Engineer: The target is a DUF6429 domain-containing protein from Pseudomonadota.

Target sequence: MGDPEIDVDLIDEAVLALMFLTLQREDRQLPIWRAWKSFDWAAMGRLHEKDLILDPVGKAKSVVITEEGRRRSEAAFYRLFACREESQATSEG

Starting nanobody, numbered sequentially along the chain: EVQLVESGGGLVQPGGSLRLSCTTSTSLKRIYLVGWYRQAPGKQRELVASIFSSGDGNYADSMKGRFTISRDNARNTVFLEMNNLTTEDTAVYYCNAVNLDPDNSLIHYWGQGTQVTVSS

Folding the sequences together gives this model.
């Protein structure tokens, strides 16, 4: 079979990108943010291993996202959803 | 349970400097975020600066770059260096530690506060 191998880092990027849509400030003053965590558990575990989110285990429906996680979630969101094939082809020329 | 002890407050002249210390009863490495707040008479408590366990520091927009937060994990201590102080900096300064409980909710611990008075 000619099925391609799956790049789990791309899965993790997609999950992180969707988490951007759910960002909520936890505290009015402290730079603590949460995102919803209802995604593939293996991906959530890998995001935690990458220090992009804190421990996703617990009763809360959301997880604390790190400062780097928050920055990368925004970047991933726009990379994946803003201008996929046509924009990328134009930019690279 | 985390206990926080602030020190370093006192009386200082305008233009002067102070270094506040916050010593934690547990390993500082295991505390997600430590912040310094201040509260002047008649005012709401406001965040001054915070520092993550990673070492990333953050500052309230109003702090004009005069304050520096840092940490010394070996001494379980977070510092706030305050320079070019003015009378507007007079307040009680509180250390705050933030961790997660097993349910992934934030837990806050507070110190008793240390008075900083900037006066001629």
């Amino acid at each position: 079979m000619g099925d391609p191998e799956i790049d789990v880092d791309l899965i993790d990027e997609a999950v992180l990108a969707l988490m951007f849509l759910t960002l909520q400030r936890e505290d009015r003053q402290l730079p603590i943010w949460r995102a919803w965590k209802s995604f593939d558990w293996a991906a959530m575990g890998r995001l935690h291993e990458k220090d992009l989110i804190l421990d996703p285990v617990g009763k809360a429906k959301s997880v604390v996202i790190t400062e780097e996680g928050r920055r990368r979630s925004e970047a991933a969101f726009y990379r994946l959803f803003a201008c996929r094939e046509e924009s990328q082809a134009t930019s690279e020329g | 349970e985390v206990q926080l002890v602030e020190s370093g407050g006192g009386l200082v002249q305008p233009g002067g400097s102070l270094r506040l210390s916050c010593t934690t009863s547990t390993s500082l490495k295991r505390i997600y975020l430590v912040g310094w707040y201040r509260q002047a008479p008649g005012k709401q408590r406001e965040l001054v600066a915070s520092i993550f366990s990673s070492g990333d520091g953050n500052y309230a927009d109003s702090m004009k770059g005069r304050f520096t937060i840092s940490r010394d994990n070996a001494r379980n201590t977070v510092f706030l260096e305050m320079n070019n102080l003015t009378t507007e900096d007079t307040a009680v300064y509180y250390c705050n530690a933030v961790n997660l409980d097993p349910d992934n909710s934030l837990i806050h611990y507070w110190g008793q506060g240390t008075q900083v008075t900037v006066s001629s």

Analyst: Nothing here comes from an assay; all structures and effects on binding are a model's predictions.

Engineer: The first step is Leu106→Val in the binder's CDR3, where leucine lies against target Glu26 and Ile32. Does it tend to improve or spoil binding?

Analyst: It is predicted to spoil it badly, so the starting design remains the incumbent. Valine keeps target Glu26 but loses Ile32, probably because it is too short. Binder Leu47 also loses its packing against target Gln29 and Leu30.

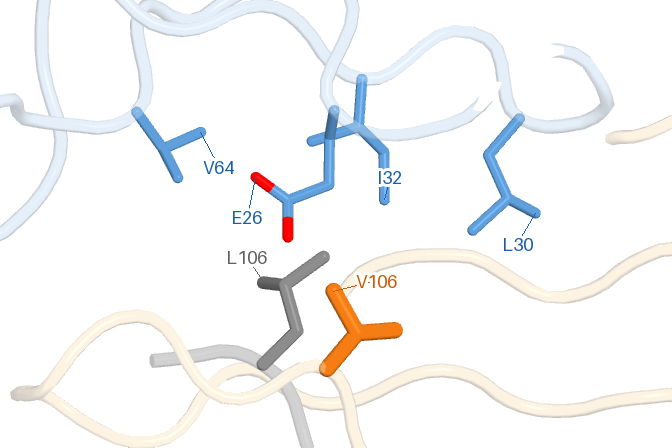
Leu106→Val, with the old side chain gray, the new one orange, and target Glu26, Leu30, Ile32 and Val64 blue. Throughout, dashed lines are the polar contacts of just the one model drawn; the text goes by what most predictions agree on, which may be fewer bonds.

Engineer: Binder Leu33, in CDR1, touches target Leu30 and Ile32, while Asp103, in CDR3, touches target Lys59. Would Leu33→Glu + Asp103→Glu make binding worse or better?

Analyst: Far worse, by prediction, and the binder can no longer be placed reliably. A charge beside two hydrophobic target residues is a plausible cause, though the edits cannot be separated.

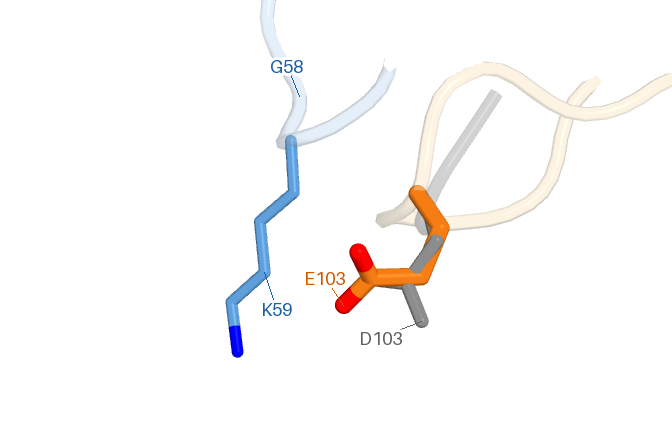
Asp103→Glu beside target Gly58 and Lys59.

Engineer: Binder Asn58, in CDR2, rests on target Pro31, and Ser105, in CDR3, has no stable partner. Does Asn58→Tyr + Ser105→Tyr improve recognition?

Analyst: Yes, predicted recognition improves, and this becomes the incumbent. Tyr58 stays on target Pro31, Tyr105 reaches target Ala60, and binder Asp103 gains backbone-to-backbone hydrogen bonds with target Lys59 and Ala60. The rings may cover more surface and settle the loop, but neither earns the credit alone.

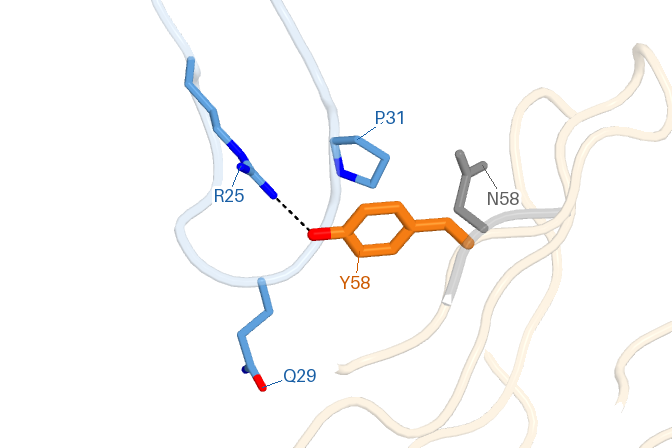
Asn58→Tyr with target Arg25, Gln29 and Pro31.

Engineer: In CDR3, Leu106 contacts target Glu26 and Ile32, and His108 only grazes target Asp27 and Leu30. Does the Leu106→Ile + His108→Tyr variant hold on more tightly?

Analyst: Seemingly yes, in the model, and both edits join the incumbent. Ile106 keeps the same partners, Tyr108 hydrogen-bonds to target Asp27, and binder Val98 now meets target Ile32. Either a better hydrophobic fit or the new bond could be responsible.

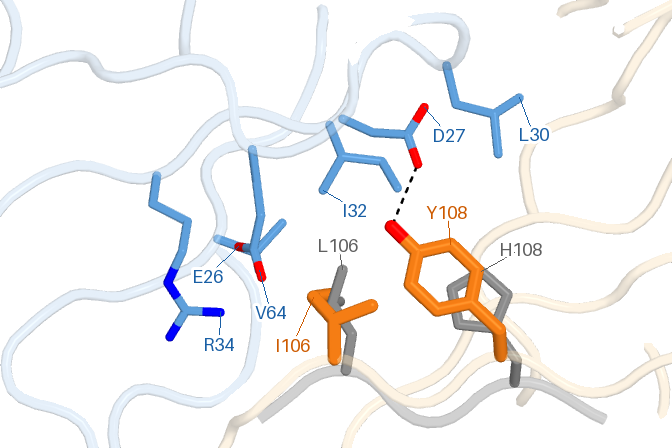
Leu106→Ile + His108→Tyr with target Glu26, Asp27, Leu30 and Ile32.

Engineer: Binder Asn104, in CDR3, hydrogen-bonds through its backbone to target Arg34, and also bonds to the backbone of target Asp55 and Val57. Verdict on Asn104→Gly?

Analyst: Beneficial, as predicted, so it is carried forward. Glycine keeps only the bond to target Arg34, so the contacts do not explain the gain. Perhaps it allows a turn that is strained with asparagine.

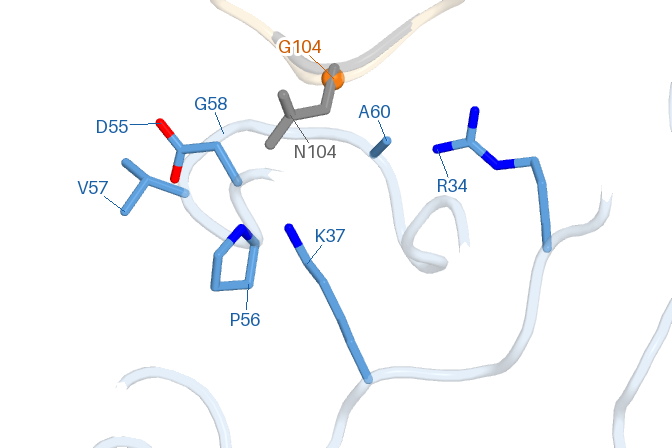
Asn104→Gly among target Arg34, Asp55 and Val57.

Engineer: Binder Leu33 now touches just Ile32 on the target. Classify binding after Leu33→Ile as increased, decreased or unchanged.

Analyst: Predicted binding is essentially unchanged, and the incumbent stays. Isoleucine adds target Leu30, but binder Tyr37, Phe52 and Val98 lose target Leu30, Glu67 and Ile32, respectively. An aliphatic side chain of the same size seems tolerated.

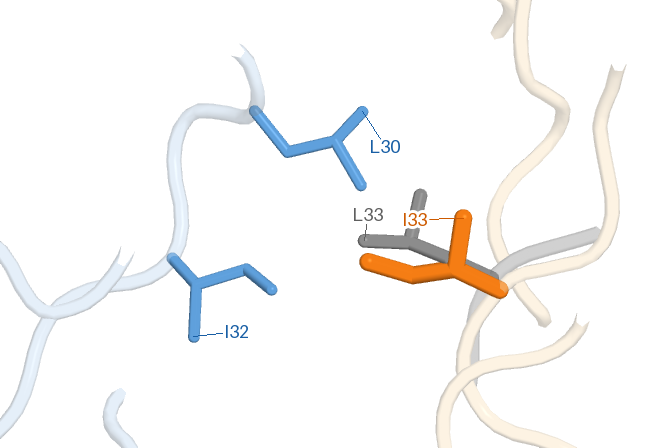
Leu33→Ile next to target Leu30 and Ile32.

Engineer: In CDR3, Leu100 touches target Leu54, while Asp103 leans on target Lys59 and shares backbone bonds with it and Ala60. Could you tell me whether Leu100→Ile + Asp103→Ser tends to improve or spoil binding?

Analyst: It seems to do neither in the model, so it is not kept. Ile100 touches target Leu54 and Asp55. Ser103 stops leaning on target Lys59 but retains the backbone bonds, which may be what matters there.

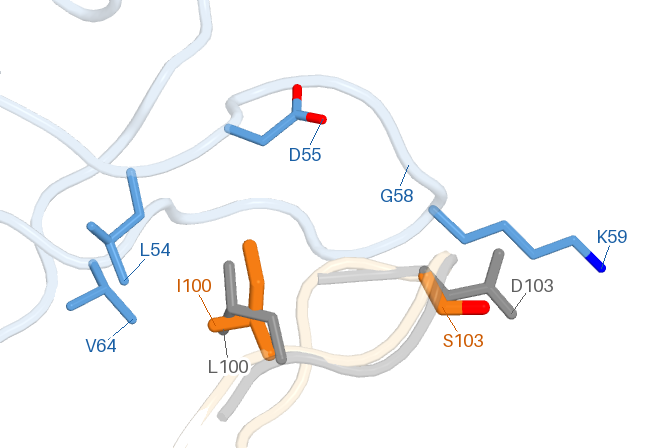
Leu100→Ile + Asp103→Ser with target Leu54, Asp55 and Lys59.

Engineer: Binder Leu33 sits against target Ile32, and Asn96, at the base of CDR3, just brushes target Leu30. Hypothetically, would Leu33→Phe + Asn96→Tyr make binding worse or better?

Analyst: Much worse, the model says. Phe33 contacts target Pro31 and Ile32, and Tyr96 contacts target Leu30. In the binder's framework, Tyr37 gains a hydrogen bond to target Gln29 while Leu47 loses its backbone bond to it. The added bulk may displace this target loop.

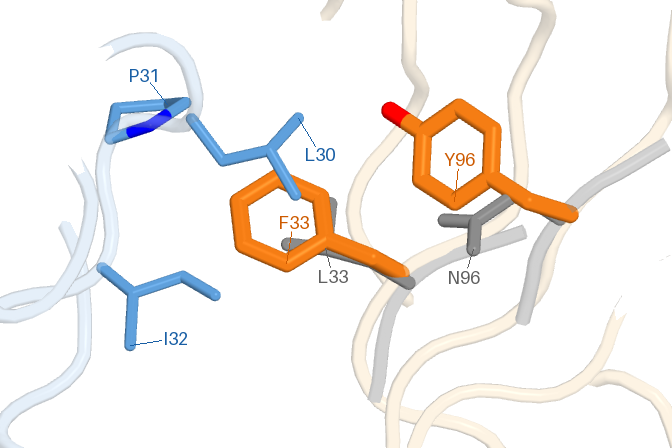
Leu33→Phe + Asn96→Tyr with target Leu30, Pro31 and Ile32.

Engineer: Binder Tyr32, in CDR1, covers target Leu54 and Val64, and binder Tyr58 covers target Pro31. Does Tyr32→Phe + Tyr58→Asp confer improved recognition?

Analyst: No, predicted recognition worsens. Phe32 keeps both partners and adds target Ile32, which binder Ile106 loses. Asp58 hardly reaches target Pro31. A small carboxylate is probably a poor replacement for a ring against proline, though the missing hydroxyl at binder position 32 could also count.

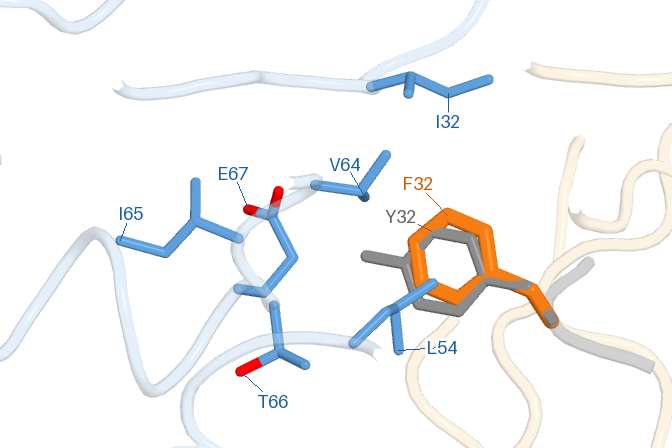
Tyr32→Phe with target Ile32, Leu54 and Val64.

Engineer: In CDR2, Asp56 has no lasting target contact, and Tyr58 lies on target Pro31. Does the Asp56→Glu + Tyr58→Phe variant grip more tightly?

Analyst: Seemingly not; its modelled grip stays similar, and the incumbent stands. Phe58 still covers target Pro31, suggesting that the hydroxyl is dispensable. Glu56 forms a salt bridge with target Arg71 but also approaches target Glu67, so attraction and repulsion may cancel.

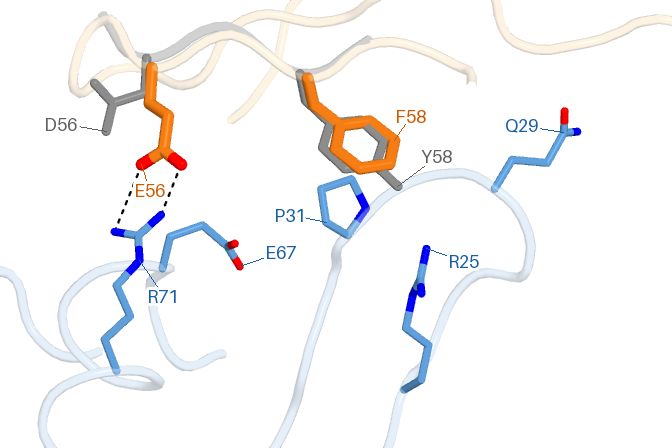
Asp56→Glu + Tyr58→Phe with target Pro31, Glu67 and Arg71.

Engineer: Binder Leu33 and Tyr105 touch target Ile32 and Ala60, respectively. Verdict on Leu33→Trp + Tyr105→Ile?

Analyst: Strongly detrimental, by prediction. Trp33 meets target Leu30 and Pro31 instead of Ile32, binder Ile106 loses that residue too, and Ile105 finds no stable partner. Crowding at one position and lost coverage at the other could both contribute.

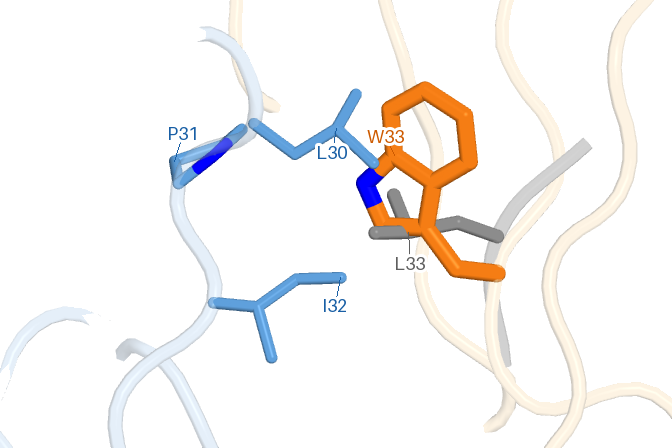
Leu33→Trp beside target Leu30, Pro31 and Ile32.

Engineer: Binder Tyr105 rests on target Ala60, and binder Tyr108 hydrogen-bonds to target Asp27. Is binding increased, decreased or unchanged by Tyr105→Ile + Tyr108→Lys?

Analyst: Greatly decreased, in the prediction, even though Lys108 forms a salt bridge with target Asp27. Ile105 again lacks a partner, and binder Leu47 loses its backbone bond to target Gln29. Isoleucine at 105 is suspect, being shared with the previous step, but neither step isolates it.

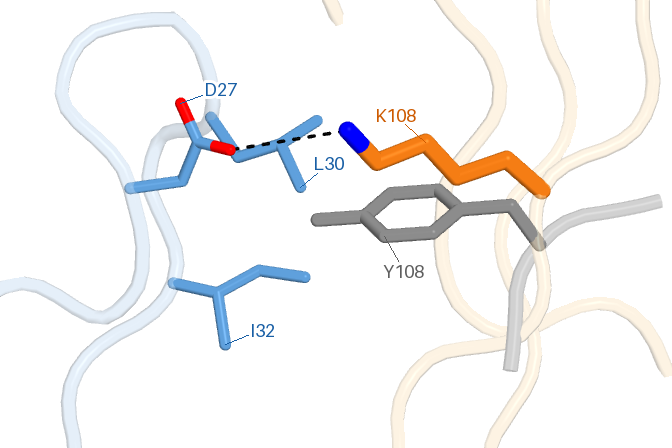
Tyr108→Lys with target Asp27, Leu30 and Ile32.

Engineer: Binder Tyr58 contacts target Pro31, and binder Ile106 contacts target Glu26 and Ile32. Does Tyr58→His + Ile106→Leu tend to improve or spoil binding?

Analyst: It tends to spoil predicted binding. Both new residues keep the same partners, so the contacts offer no explanation. The smaller, more polar ring or the different branching may fit less snugly.

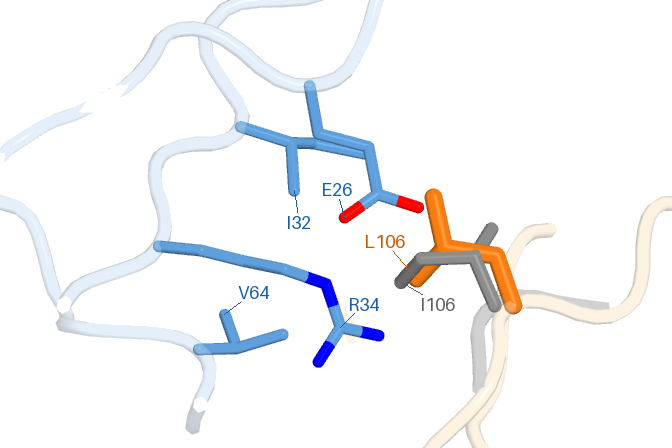
Ile106→Leu with target Glu26, Ile32, Arg34 and Val64.

Engineer: Binder Tyr58 lies over target Pro31, and Val98, in CDR3, touches target Ile32. Would Tyr58→Ile + Val98→Gly make binding worse or better?

Analyst: Far worse, as computed. Ile58 still touches target Pro31, but Gly98 makes no lasting contact, and binder Leu47 lets go of target Gln29 and Leu30. Glycine may leave a cavity or loosen the base of CDR3, and losing the ring may add to the cost.

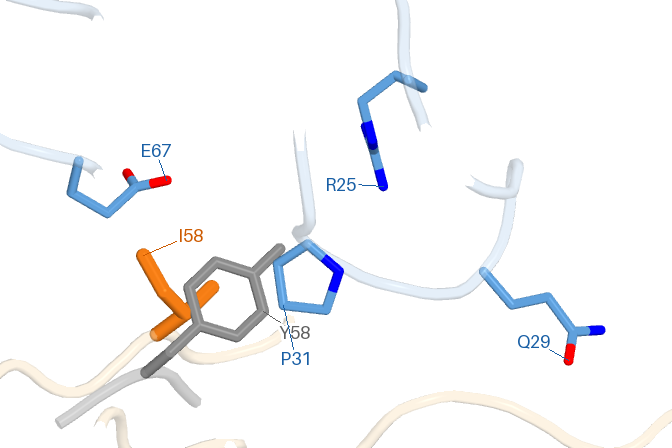
Tyr58→Ile near target Arg25, Gln29, Pro31 and Glu67.

Engineer: Binder Asp103 leans on target Lys59 and shares backbone bonds with it and Ala60. Does Asp103→Ser alone improve recognition?

Analyst: No; predicted recognition is about the same, and the incumbent keeps aspartate. Serine gives up the packing but preserves the backbone bonds, supporting the idea that this position works mainly through its main chain.

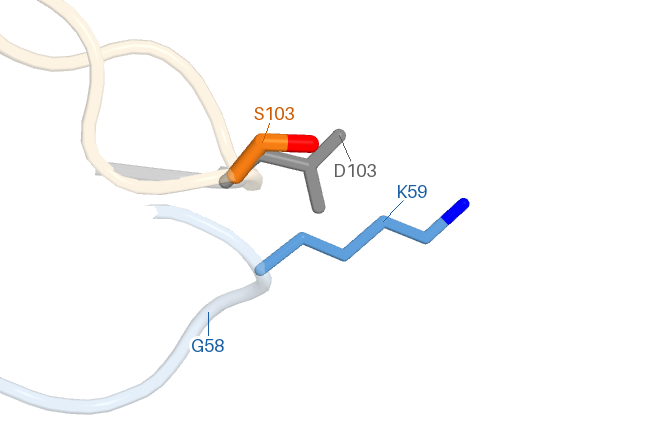
Asp103→Ser beside target Gly58 and Lys59.

Engineer: Binder Phe52, in CDR2, touches target Pro31 and Glu67, and binder Tyr108 bonds to target Asp27. Does the Phe52→Trp + Tyr108→Leu variant hold on more tightly?

Analyst: Seemingly not; its predicted grip loosens. Trp52 keeps both partners and adds a hydrogen bond to the backbone of target Pro31. Leu108 trades target Asp27 for Leu30, which binder Tyr37 and Leu47 both lose. Disturbed framework packing may outweigh the new contacts.

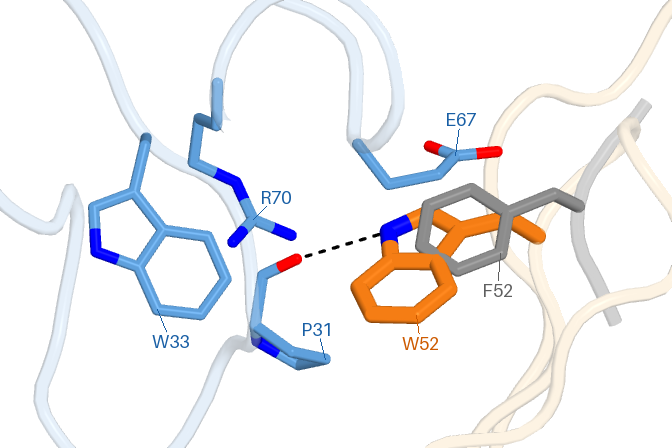
Phe52→Trp with target Pro31, Trp33, Glu67 and Arg70.

Engineer: Binder Tyr108 has its hydrogen bond to target Asp27. Verdict on Tyr108→His?

Analyst: Neutral, by prediction, so tyrosine stays. Histidine only skims target Asp27 and Leu30, and binder Val98 loses target Ile32. The hydrogen bond appears to add little, which points to Leu106→Ile as the likelier source of the earlier paired gain.

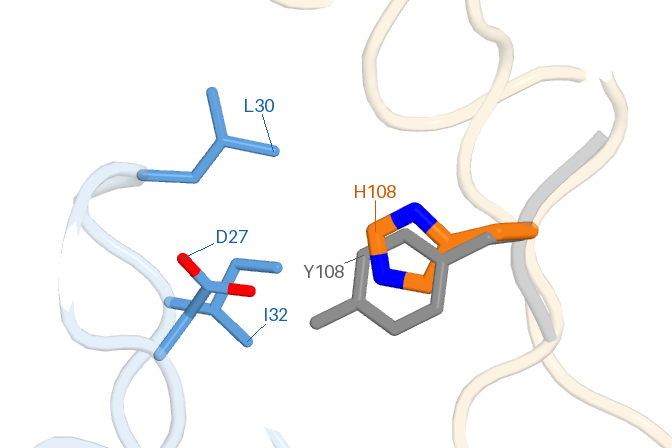
Tyr108→His with target Asp27, Leu30 and Ile32.

Engineer: Which design is best overall?

Analyst: The incumbent carrying Asn58→Tyr + Asn104→Gly + Ser105→Tyr + Leu106→Ile + His108→Tyr. It is predicted to bind far better than the start, with a confidently modelled interface.

Final sequence: EVQLVESGGGLVQPGGSLRLSCTTSTSLKRIYLVGWYRQAPGKQRELVASIFSSGDGYYADSMKGRFTISRDNARNTVFLEMNNLTTEDTAVYYCNAVNLDPDGYIIYYWGQGTQVTVSS

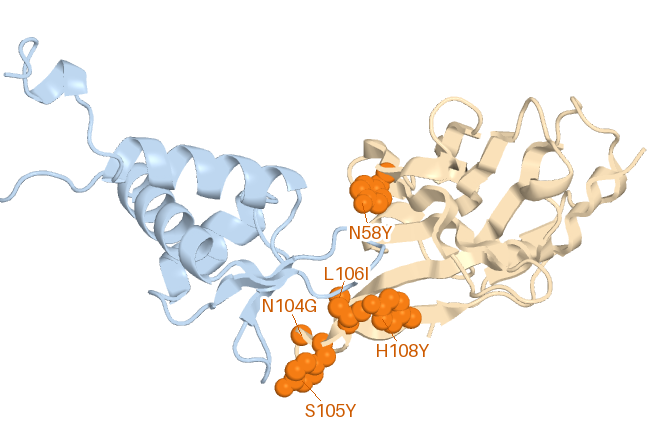
The final complex, with the target pale blue, the binder pale orange and side chains that differ from the start as orange spheres.

Engineer: What does this target want from a binder?

Analyst: The predictions favor a closely fitted, largely hydrophobic surface around the target loop from Gln29 to Ile32. On the binder, that means leucine or isoleucine at 33, valine at 98 and isoleucine at 106 around target Ile32, with Phe52 and a tyrosine or phenylalanine at 58 against target Pro31. Framework Tyr37 and Leu47 meet target Leu30, and several of the poorest variants lose Leu47's backbone bond to target Gln29.

Elsewhere, binder Tyr32 and Leu100 cover target Leu54. The favored CDR3 has backbone bonds from position 103, where aspartate and serine both serve, then glycine at 104 and tyrosine at 105 against target Ala60. Binder position 108 accepts tyrosine or histidine.

The predictions argue most directly against shortening binder position 106 to valine. With less certainty, because the edits come in pairs, they also disfavor glutamate or large rings at 33, aspartate, histidine or isoleucine at 58, glycine at 98 and isoleucine at 105. They favor preserving the fit around the target loop over adding a salt bridge or hydrogen bond at its expense.